Client: My target is a type II toxin-antitoxin system VapC family toxin from Acinetobacter.

Target sequence: MTQSYVFDTNAILYALMKGVHIEKNLHSISVITEMELLSYSKLTLQDEVTLRGILSFFHCVELTQEIKQHAIWFRKNTGLKLPDSIVAATSLFCNCTLITSDKKLLNTPHIQTISFEKLYGI

Starting nanobody, numbered sequentially: QVQLQESGGGLVQAGGSLRLSCAASGTTISTDTLGWYRQAPGKEREFVATISATGLAPYADSVKGRFTISRDNAKNTVYLQMNSLKPEDTAVYYCAVRRRRGYEYHYWGQGTQVTVSS

Folding the sequences together gives this model.
Amino acid sequence: MTQSYVFDTNAILYALMKGVHIEKNLHSISVITEMELLSYSKLTLQDEVTLRGILSFFHCVELTQEIKQHAIWFRKNTGLKLPDSIVAATSLFCNCTLITSDKKLLNTPHIQTISFEKLYGI
Amino acid sequence: QVQLQESGGGLVQAGGSLRLSCAASGTTISTDTLGWYRQAPGKEREFVATISATGLAPYADSVKGRFTISRDNAKNTVYLQMNSLKPEDTAVYYCAVRRRRGYEYHYWGQGTQVTVSS
């Protein structure tokens, strides 16, 4: 069965670095992940083209009212910083496993997580 | 083939209570996120509450402390207990199912009217 995942920022970067095949329109990212990737002040024009290329394969999930309320819960109850709380809330909203290497996210209750390394056999 | 059937709506005086039910048929919803949304005349549909498969249940600020969402997976059903009802809670209430995977669907019920008189 083909499984849909939510990727965090580092999972996107690892996928680029390792040349992992990403199936178009299967996976999702938070709008926070898109913002983090595209907001780095030292991006070259070529880096931005490359990032936009891979990002076009994902469904970018906006910060809805429901995701906001989940993110508030995560921030209050798990000690996640706000960006990670929104990423966790997005994976819960999508009902998808989150690909992350962040130890706090890997241990977050109510969501399913997997490290990039475990999923792709690094 | 998936059908969601809401029940339990009606007319109630302000301060009263109602319990909405939504039974699913044609599928098992135990691993899905279940939710309630509402739409008042002339307004957009708004989020009321959802409950994850693991029981995490966020609420809209307007209903927090008054409404409780719950699920009974054995009965394939989601509930909304509505206490301390106000006239501004008057709306059509819809249940919804959000499913994982690449075929993620958002199933909707047909809605049940809740009318709160002052």
């Amino acid at each position: 069965m083909t499984q849909s995942y939510v990727f965090d920022t580092n999972a996107i970067l690892y996928a680029l670095m390792k040349g992992v095949h990403i199936e178009k329109n299967l996976h999702s990212i938070s709008v926070i992940t898109e913002m983090e990737l595209l907001s780095y002040s030292k991006l070259t024009l070529q880096d931005e083209v490359t990032l936009r290329g891979i990002l076009s394969f994902f469904h970018c999930v906006e910060l809805t009212q429901e995701i906001k309320q989940h993110a508030i819960w995560f921030r209050k109850n798990t000690g996640l910083k706000l960006p990670d709380s929104i990423v966790a809330a997005t994976s819960l909203f999508c009902n998808c496993t989150l690909i992350t290497s962040d130890k706090k996210l890997l241990n977050t209750p109510h969501i399913q997580t997997i490290s990039f390394e475990k999923l792709y056999g690094i | 083939q998936v059908q969601l059937q809401e029940s339990g709506g009606g007319l109630v005086q302000a301060g009263g209570s109602l319990r909405l039910s939504c039974a699913a048929s044609g599928t098992t919803i135990s691993t899905d996120t279940l939710g309630w949304y509402r739409q008042a005349p002339g307004k957009e549909r708004e989020f009321v509450a959802t409950i994850s498969a693991t029981g995490l249940a966020p609420y809209a600020d307007s209903v927090k402390g008054r409404f409780t969402i719950s699920r009974d997976n054995a009965k394939n059903t989601v509930y909304l207990q509505m206490n301390s009802l106000k006239p501004e809670d008057t709306a059509v209430y819809y249940c919804a199912v959000r499913r994982r995977r690449g075929y993620e669907y958002h199933y909707w019920g047909q809605g049940t009217q809740v009318t709160v008189s002052s």

Consultant: All the structures and effects here are computational predictions, not measurements.

Client: Would L56M, in the binder's CDR2, hurt how it sticks to the target?

Consultant: Yes, it's predicted to hurt. Leucine rests against the target's H70, W73 and H110. Methionine keeps those and reaches F74 and L92, but binder T50 loses its packing against target E66. The flexible chain may fit less snugly despite touching more residues.

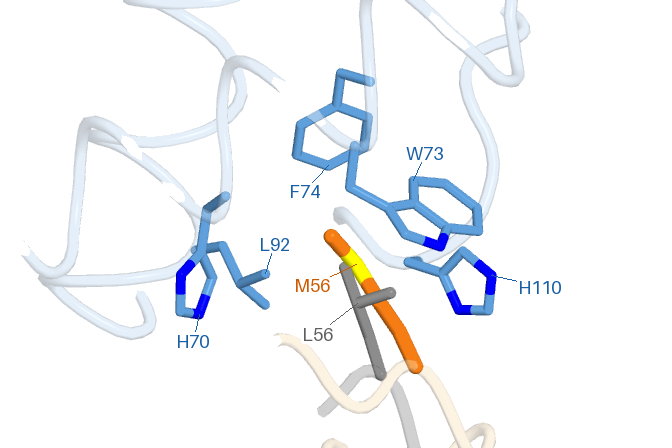
L56M beside H70, W73, F74, L92 and H110, with the old side chain gray, the new one orange and target residues blue. Here and below, any dashes link polar atoms that lie close in one sampled model; the description keeps to bonds found in a majority of the models.

Client: Would S52Y, also in CDR2, strengthen the grip?

Consultant: No, the predicted grip is much weaker. Serine only grazes the target's L92, and with tyrosine the binder has no reliable placement. The large ring may simply lack room.

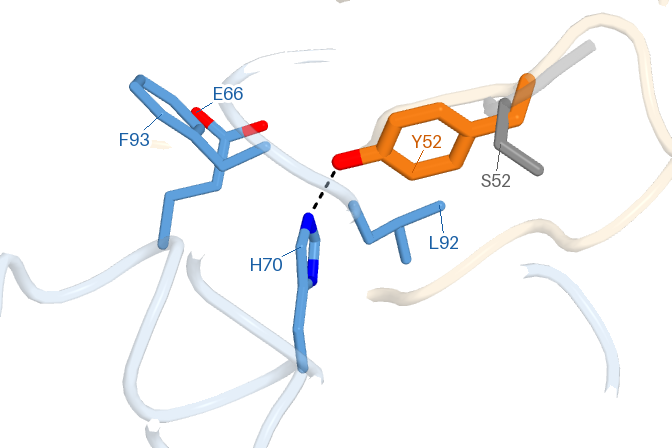
S52Y with target E66, H70, L92 and F93.

Client: Does T50L in CDR2 leave binding unchanged?

Consultant: No, predicted binding drops sharply. Threonine sits against the target's E66 and hydrogen-bonds to it. Leucine cannot make that bond and would put a greasy group beside a charge. That is a plausible cause, though this variant's pose is uncertain.

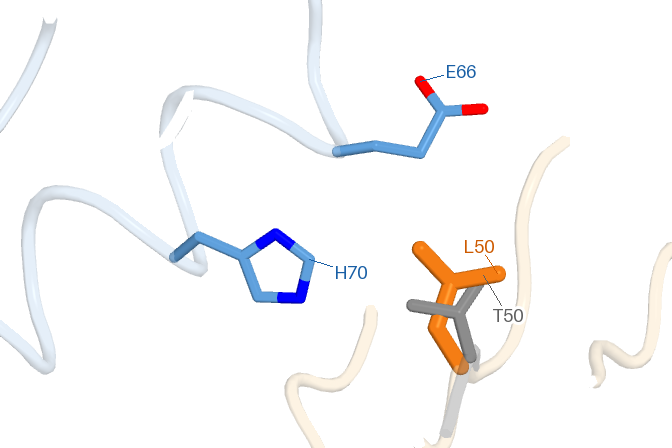
T50L with target E66 and H70.

Client: For my report, what is the expected effect of L56Y?

Consultant: It is expected to have little effect. Tyrosine leaves the target's H70 and W73, keeps H110 and gains L92. The binder shifts, losing hydrogen bonds from its T50 and T54, while its framework residues Y37 and F47 gain contacts around target Q65, E66 and Q69. These changes seem to cancel, and the starting design remains the baseline.

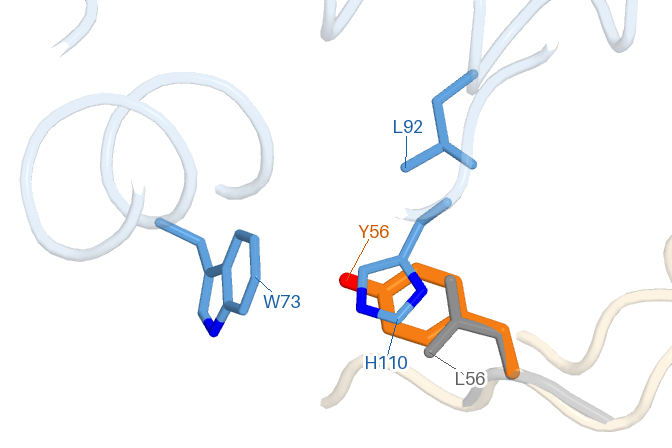
L56Y with target W73, L92 and H110, the old binder laid onto the new pose.

Client: Would R101I, in CDR3, hurt binding?

Consultant: Yes, the prediction is worse. Arginine lies against the target's M1, whereas the isoleucine variant has no dependable pose. A long, polar side chain may suit this spot better, but the contacts don't settle it.

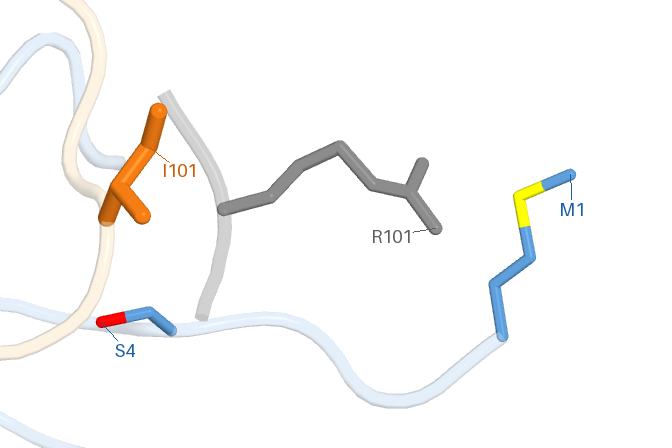
R101I with target M1 and S4, the variant laid onto the earlier design's pose.

Client: Would E104G, further along CDR3, tighten the hold?

Consultant: No, predicted binding stays roughly where it was. Neither glutamate nor glycine touches the target consistently, so this side chain seems dispensable. Binder F47 gains a contact with target Q69, to no clear benefit.

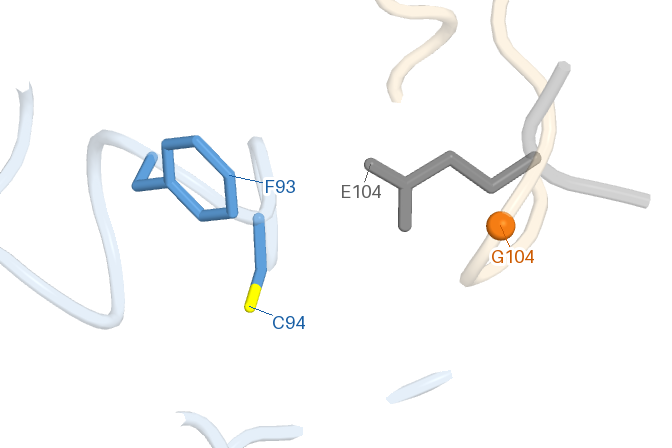
E104G with target F93 and C94.

Client: Does P58A in CDR2 leave binding as it is?

Consultant: No, predicted binding rises substantially, and this variant becomes the baseline. Proline presses on the target's Q69 and H70, while alanine touches only H70. Binder R100 and R101 also lose contact with target N95 and M1, respectively. Those losses don't explain the gain, but removing proline's ring may let CDR2 settle more comfortably against the target's helix.

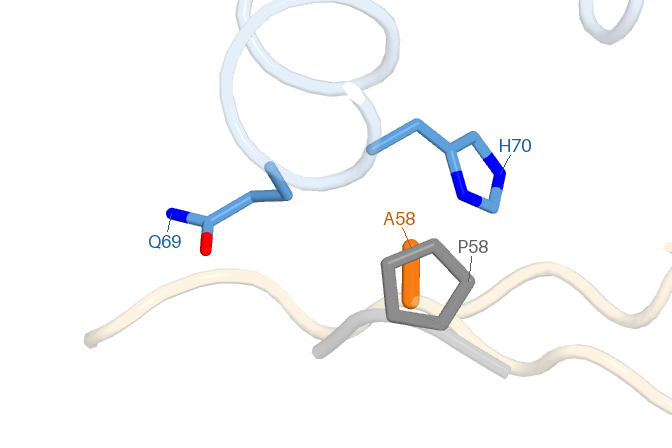
P58A with target Q69 and H70.

Client: What should I expect from L56S on this baseline?

Consultant: Expect greatly diminished binding. Of leucine's three target partners, H70, W73 and H110, serine retains only H110. A small, polar side chain probably leaves this aromatic patch poorly covered.

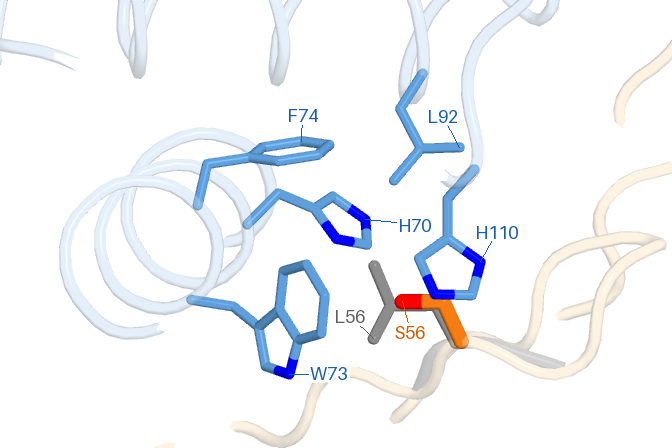
L56S with target H70, W73, F74, L92 and H110.

Client: Would L56V harm binding?

Consultant: Yes, it's predicted to do considerable harm. Valine keeps the target's W73 and H110 but loses H70, and new contacts from binder T50, S52 and A58 don't compensate. Both short replacements fare far worse than methionine or tyrosine did, which suggests that position 56 needs reach as well as hydrophobicity.

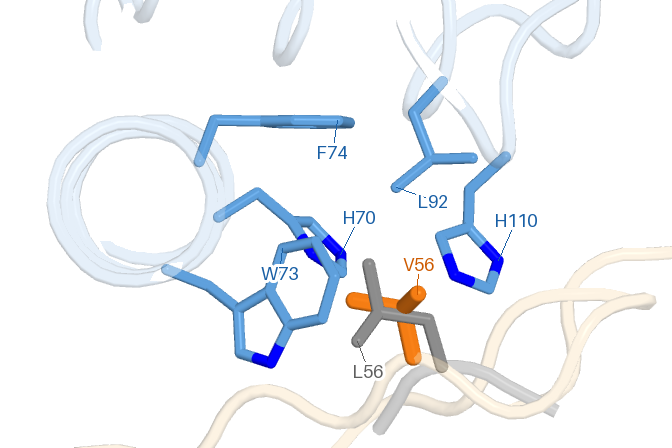
L56V with target H70, W73, F74, L92 and H110.

Client: Would Y59F, at the end of CDR2, strengthen the grip?

Consultant: No, the modelled grip is about the same. Tyrosine merely brushes the target's Q69. With phenylalanine, the backbone hydrogen-bonds to Q69 and binder A58 gains packing, but binder D61 loses its own bond to Q69. It looks like an even trade, so the baseline keeps tyrosine.

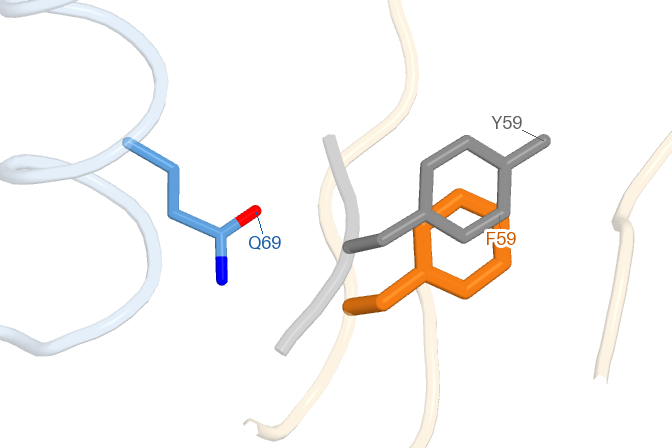
Y59F with target Q69.

Client: Does S52P leave binding unchanged?

Consultant: No, predicted binding goes up, and S52P joins P58A in the baseline. Where serine hardly meets the target's L92, proline nestles against both L92 and H70. New hydrogen bonds link the binder's L56 backbone to target H70, its R99 backbone to target N95, and its R101 to the backbone of target N25. A compact ring may fill space that tyrosine overcrowds, while also steadying the loop.

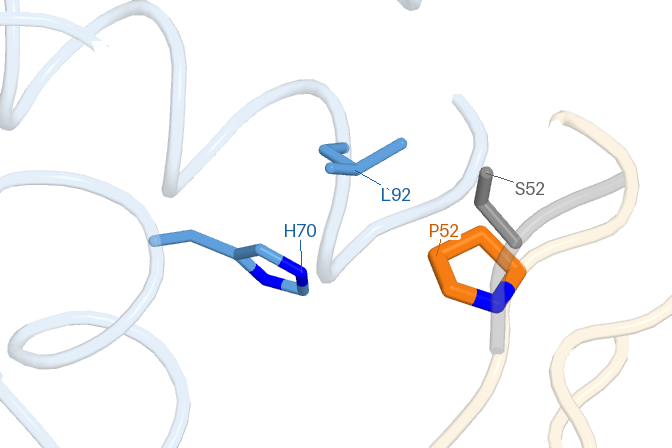
S52P with target H70 and L92.

Client: In brief, what is the expected effect of Y103T in CDR3?

Consultant: No real effect is expected. Tyrosine lies against the target's F93, while threonine finds no lasting partner. The new hydrogen bonds from binder R99 and R101 also disappear, which suggests that these CDR3 contacts contribute little. The baseline stands.

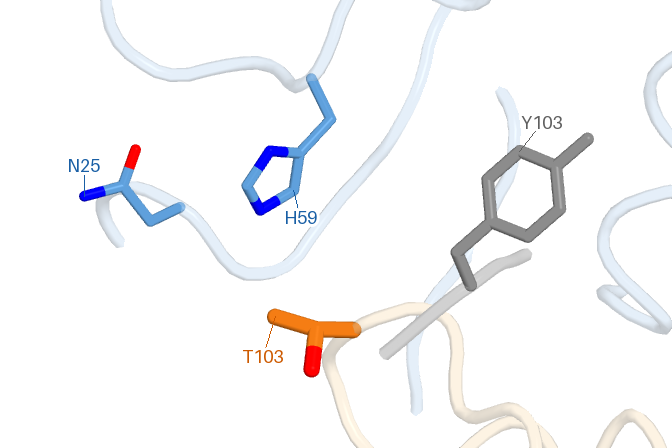
Y103T with target N25 and H59, the old binder laid onto the new pose.

Client: Would R98D, in CDR3, hurt how the binder sticks?

Consultant: Yes, it's predicted to hurt badly. Arginine forms a salt bridge with the target's E66, rests on F93 and hydrogen-bonds to F93's backbone. Aspartate loses all three and ends up against target L45 as the binder shifts. Binder T50 and T54 lose their hydrogen bonds too. A negative charge facing E66 probably disrupts the whole arrangement.

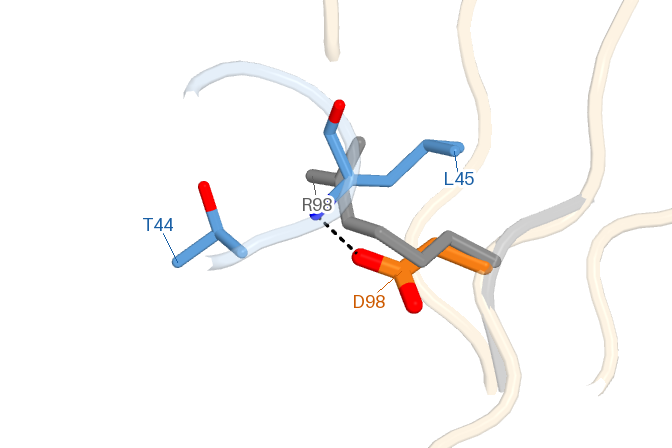
R98D with target T44 and L45, the old binder laid onto the new pose.

Client: Would G102R, in the same loop, improve the grip?

Consultant: Yes, it strengthens predicted binding and is carried into the baseline. Glycine scarcely touches the target's F93 and C94. Arginine reaches a different patch, forming a salt bridge with target E23 and lying along L26. Binder R100 gains a hydrogen bond to the backbone of target C94 and packing against C96, while binder R99 and R101 lose contacts. The new charge pair and R100's closer fit plausibly outweigh those losses.

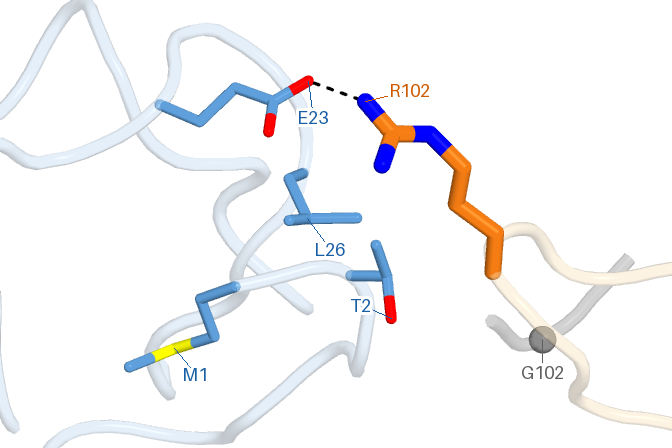
G102R with target M1, T2, E23 and L26, the old binder laid onto the new pose.

Client: Does T54L in CDR2 leave binding where it is?

Consultant: No, predicted binding falls steeply. Threonine sits against the target's H110 and hydrogen-bonds to it. Leucine still touches H110 and adds I111, but can bond only through its backbone. Elsewhere, binder D61 loses its salt bridge with target K68, and binder R100 its bond to target C94. The small hydroxyl-bearing side chain seems to seat the binder better.

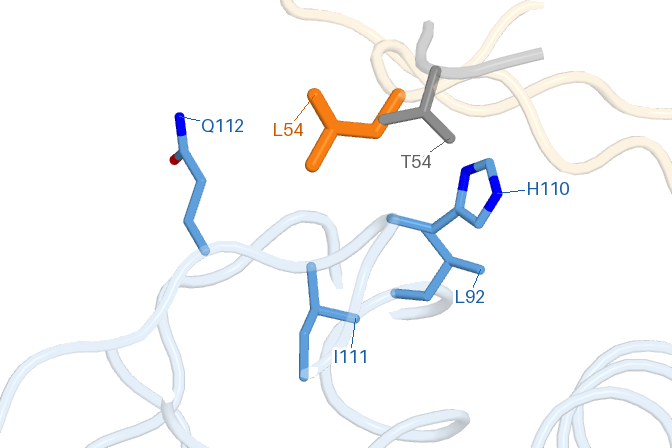
T54L with target L92, H110, I111 and Q112.

Client: For the report, what is R100K expected to do?

Consultant: It is expected to diminish binding. Arginine bonds to the backbone of the target's C94 and touches N95 and C96, while lysine keeps only N95. The salt bridges from binder D61 and R102 vanish as well. Since the charge is preserved, arginine's broad, hydrogen-bonding tip is probably what matters.

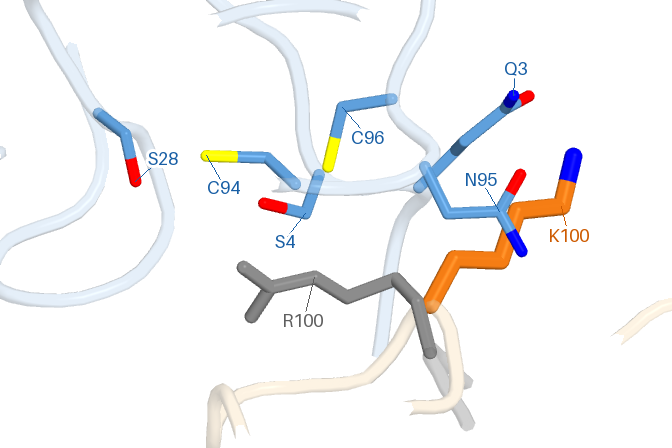
R100K with target Q3, S4, S28, C94, N95 and C96.

Client: Would R100V hurt binding?

Consultant: Yes, predicted binding suffers. Valine only skims the target's C94, N95 and C96, and its side chain cannot replace the hydrogen bond. As with lysine, losing arginine's hold on this stretch is the likely cost.

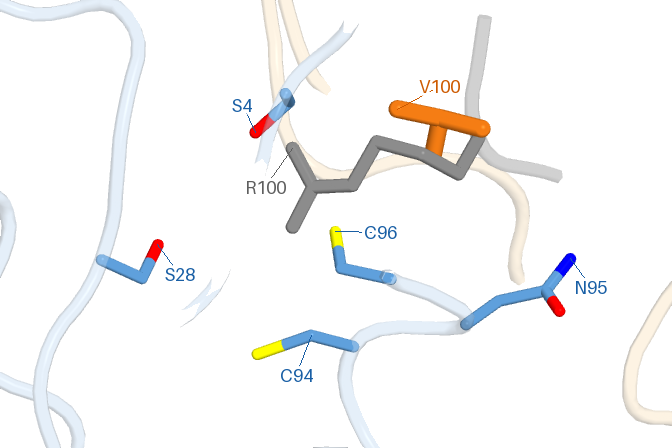
R100V with target S4, S28, C94, N95 and C96.

Client: Would Y103R strengthen the grip?

Consultant: No, predicted binding hardly moves, so tyrosine stays. In this baseline it touches the target's L26, whereas arginine makes no steady contact. Binder R102 gains a hydrogen bond to the backbone of target T2. Together with Y103T, this suggests a tolerant position.

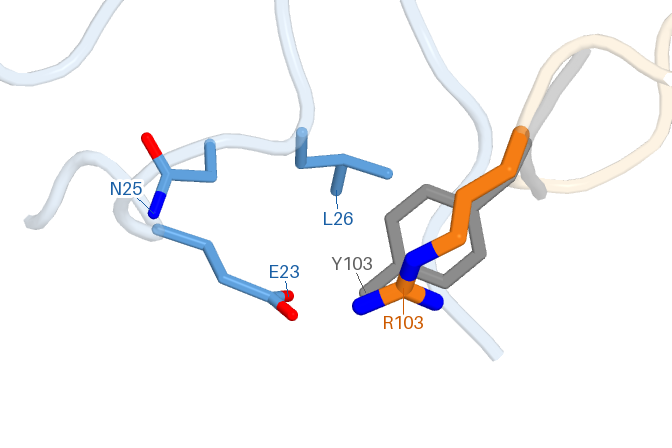
Y103R with target E23, N25 and L26.

Client: Which design comes out best overall?

Consultant: The one combining P58A, S52P and G102R. It is predicted to bind far better than the starting nanobody, with a confidently modelled interface.

Final sequence: QVQLQESGGGLVQAGGSLRLSCAASGTTISTDTLGWYRQAPGKEREFVATIPATGLAAYADSVKGRFTISRDNAKNTVYLQMNSLKPEDTAVYYCAVRRRRRYEYHYWGQGTQVTVSS

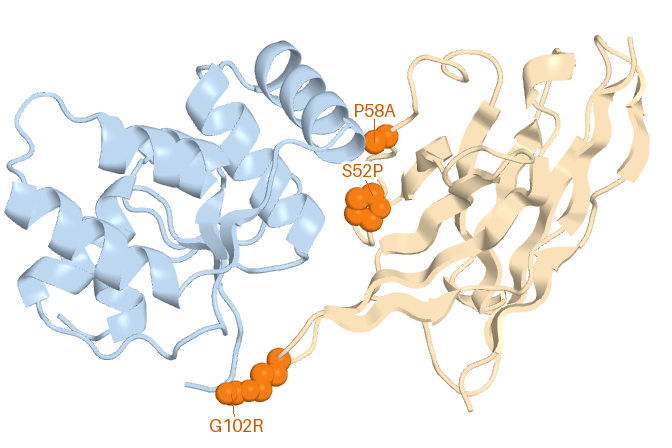
The final complex, with the target pale blue, the binder pale orange and side chains that differ from the start as orange spheres.

Client: So what does this target want from a binder?

Consultant: The predictions favor polar partners for the target's E66: a hydrogen bond from binder T50 and a salt bridge from binder R98. Around the target's H70, W73, L92 and H110, they favor a closely fitted CDR2, with compact proline at 52, threonine at 54, leucine at 56 and small alanine at 58. In CDR3 they favor arginine at 100 for the target's C94 to C96, and at 102 for its E23 and L26. Binder F47, D61 and K64 add framework contacts along target Q65 to Q69, though none of them is varied here.

The predictions argue against leucine at binder positions 50 or 54, a large aromatic ring at 52, short side chains or methionine at 56, proline at 58, negative charge at 98, lysine or valine at 100, and isoleucine at 101. Positions 59, 103 and 104 tolerate the substitutions tried. Extra contacts alone are a poor guide, since L56M adds some and is predicted to bind worse, while P58A sheds some and is predicted to bind far better.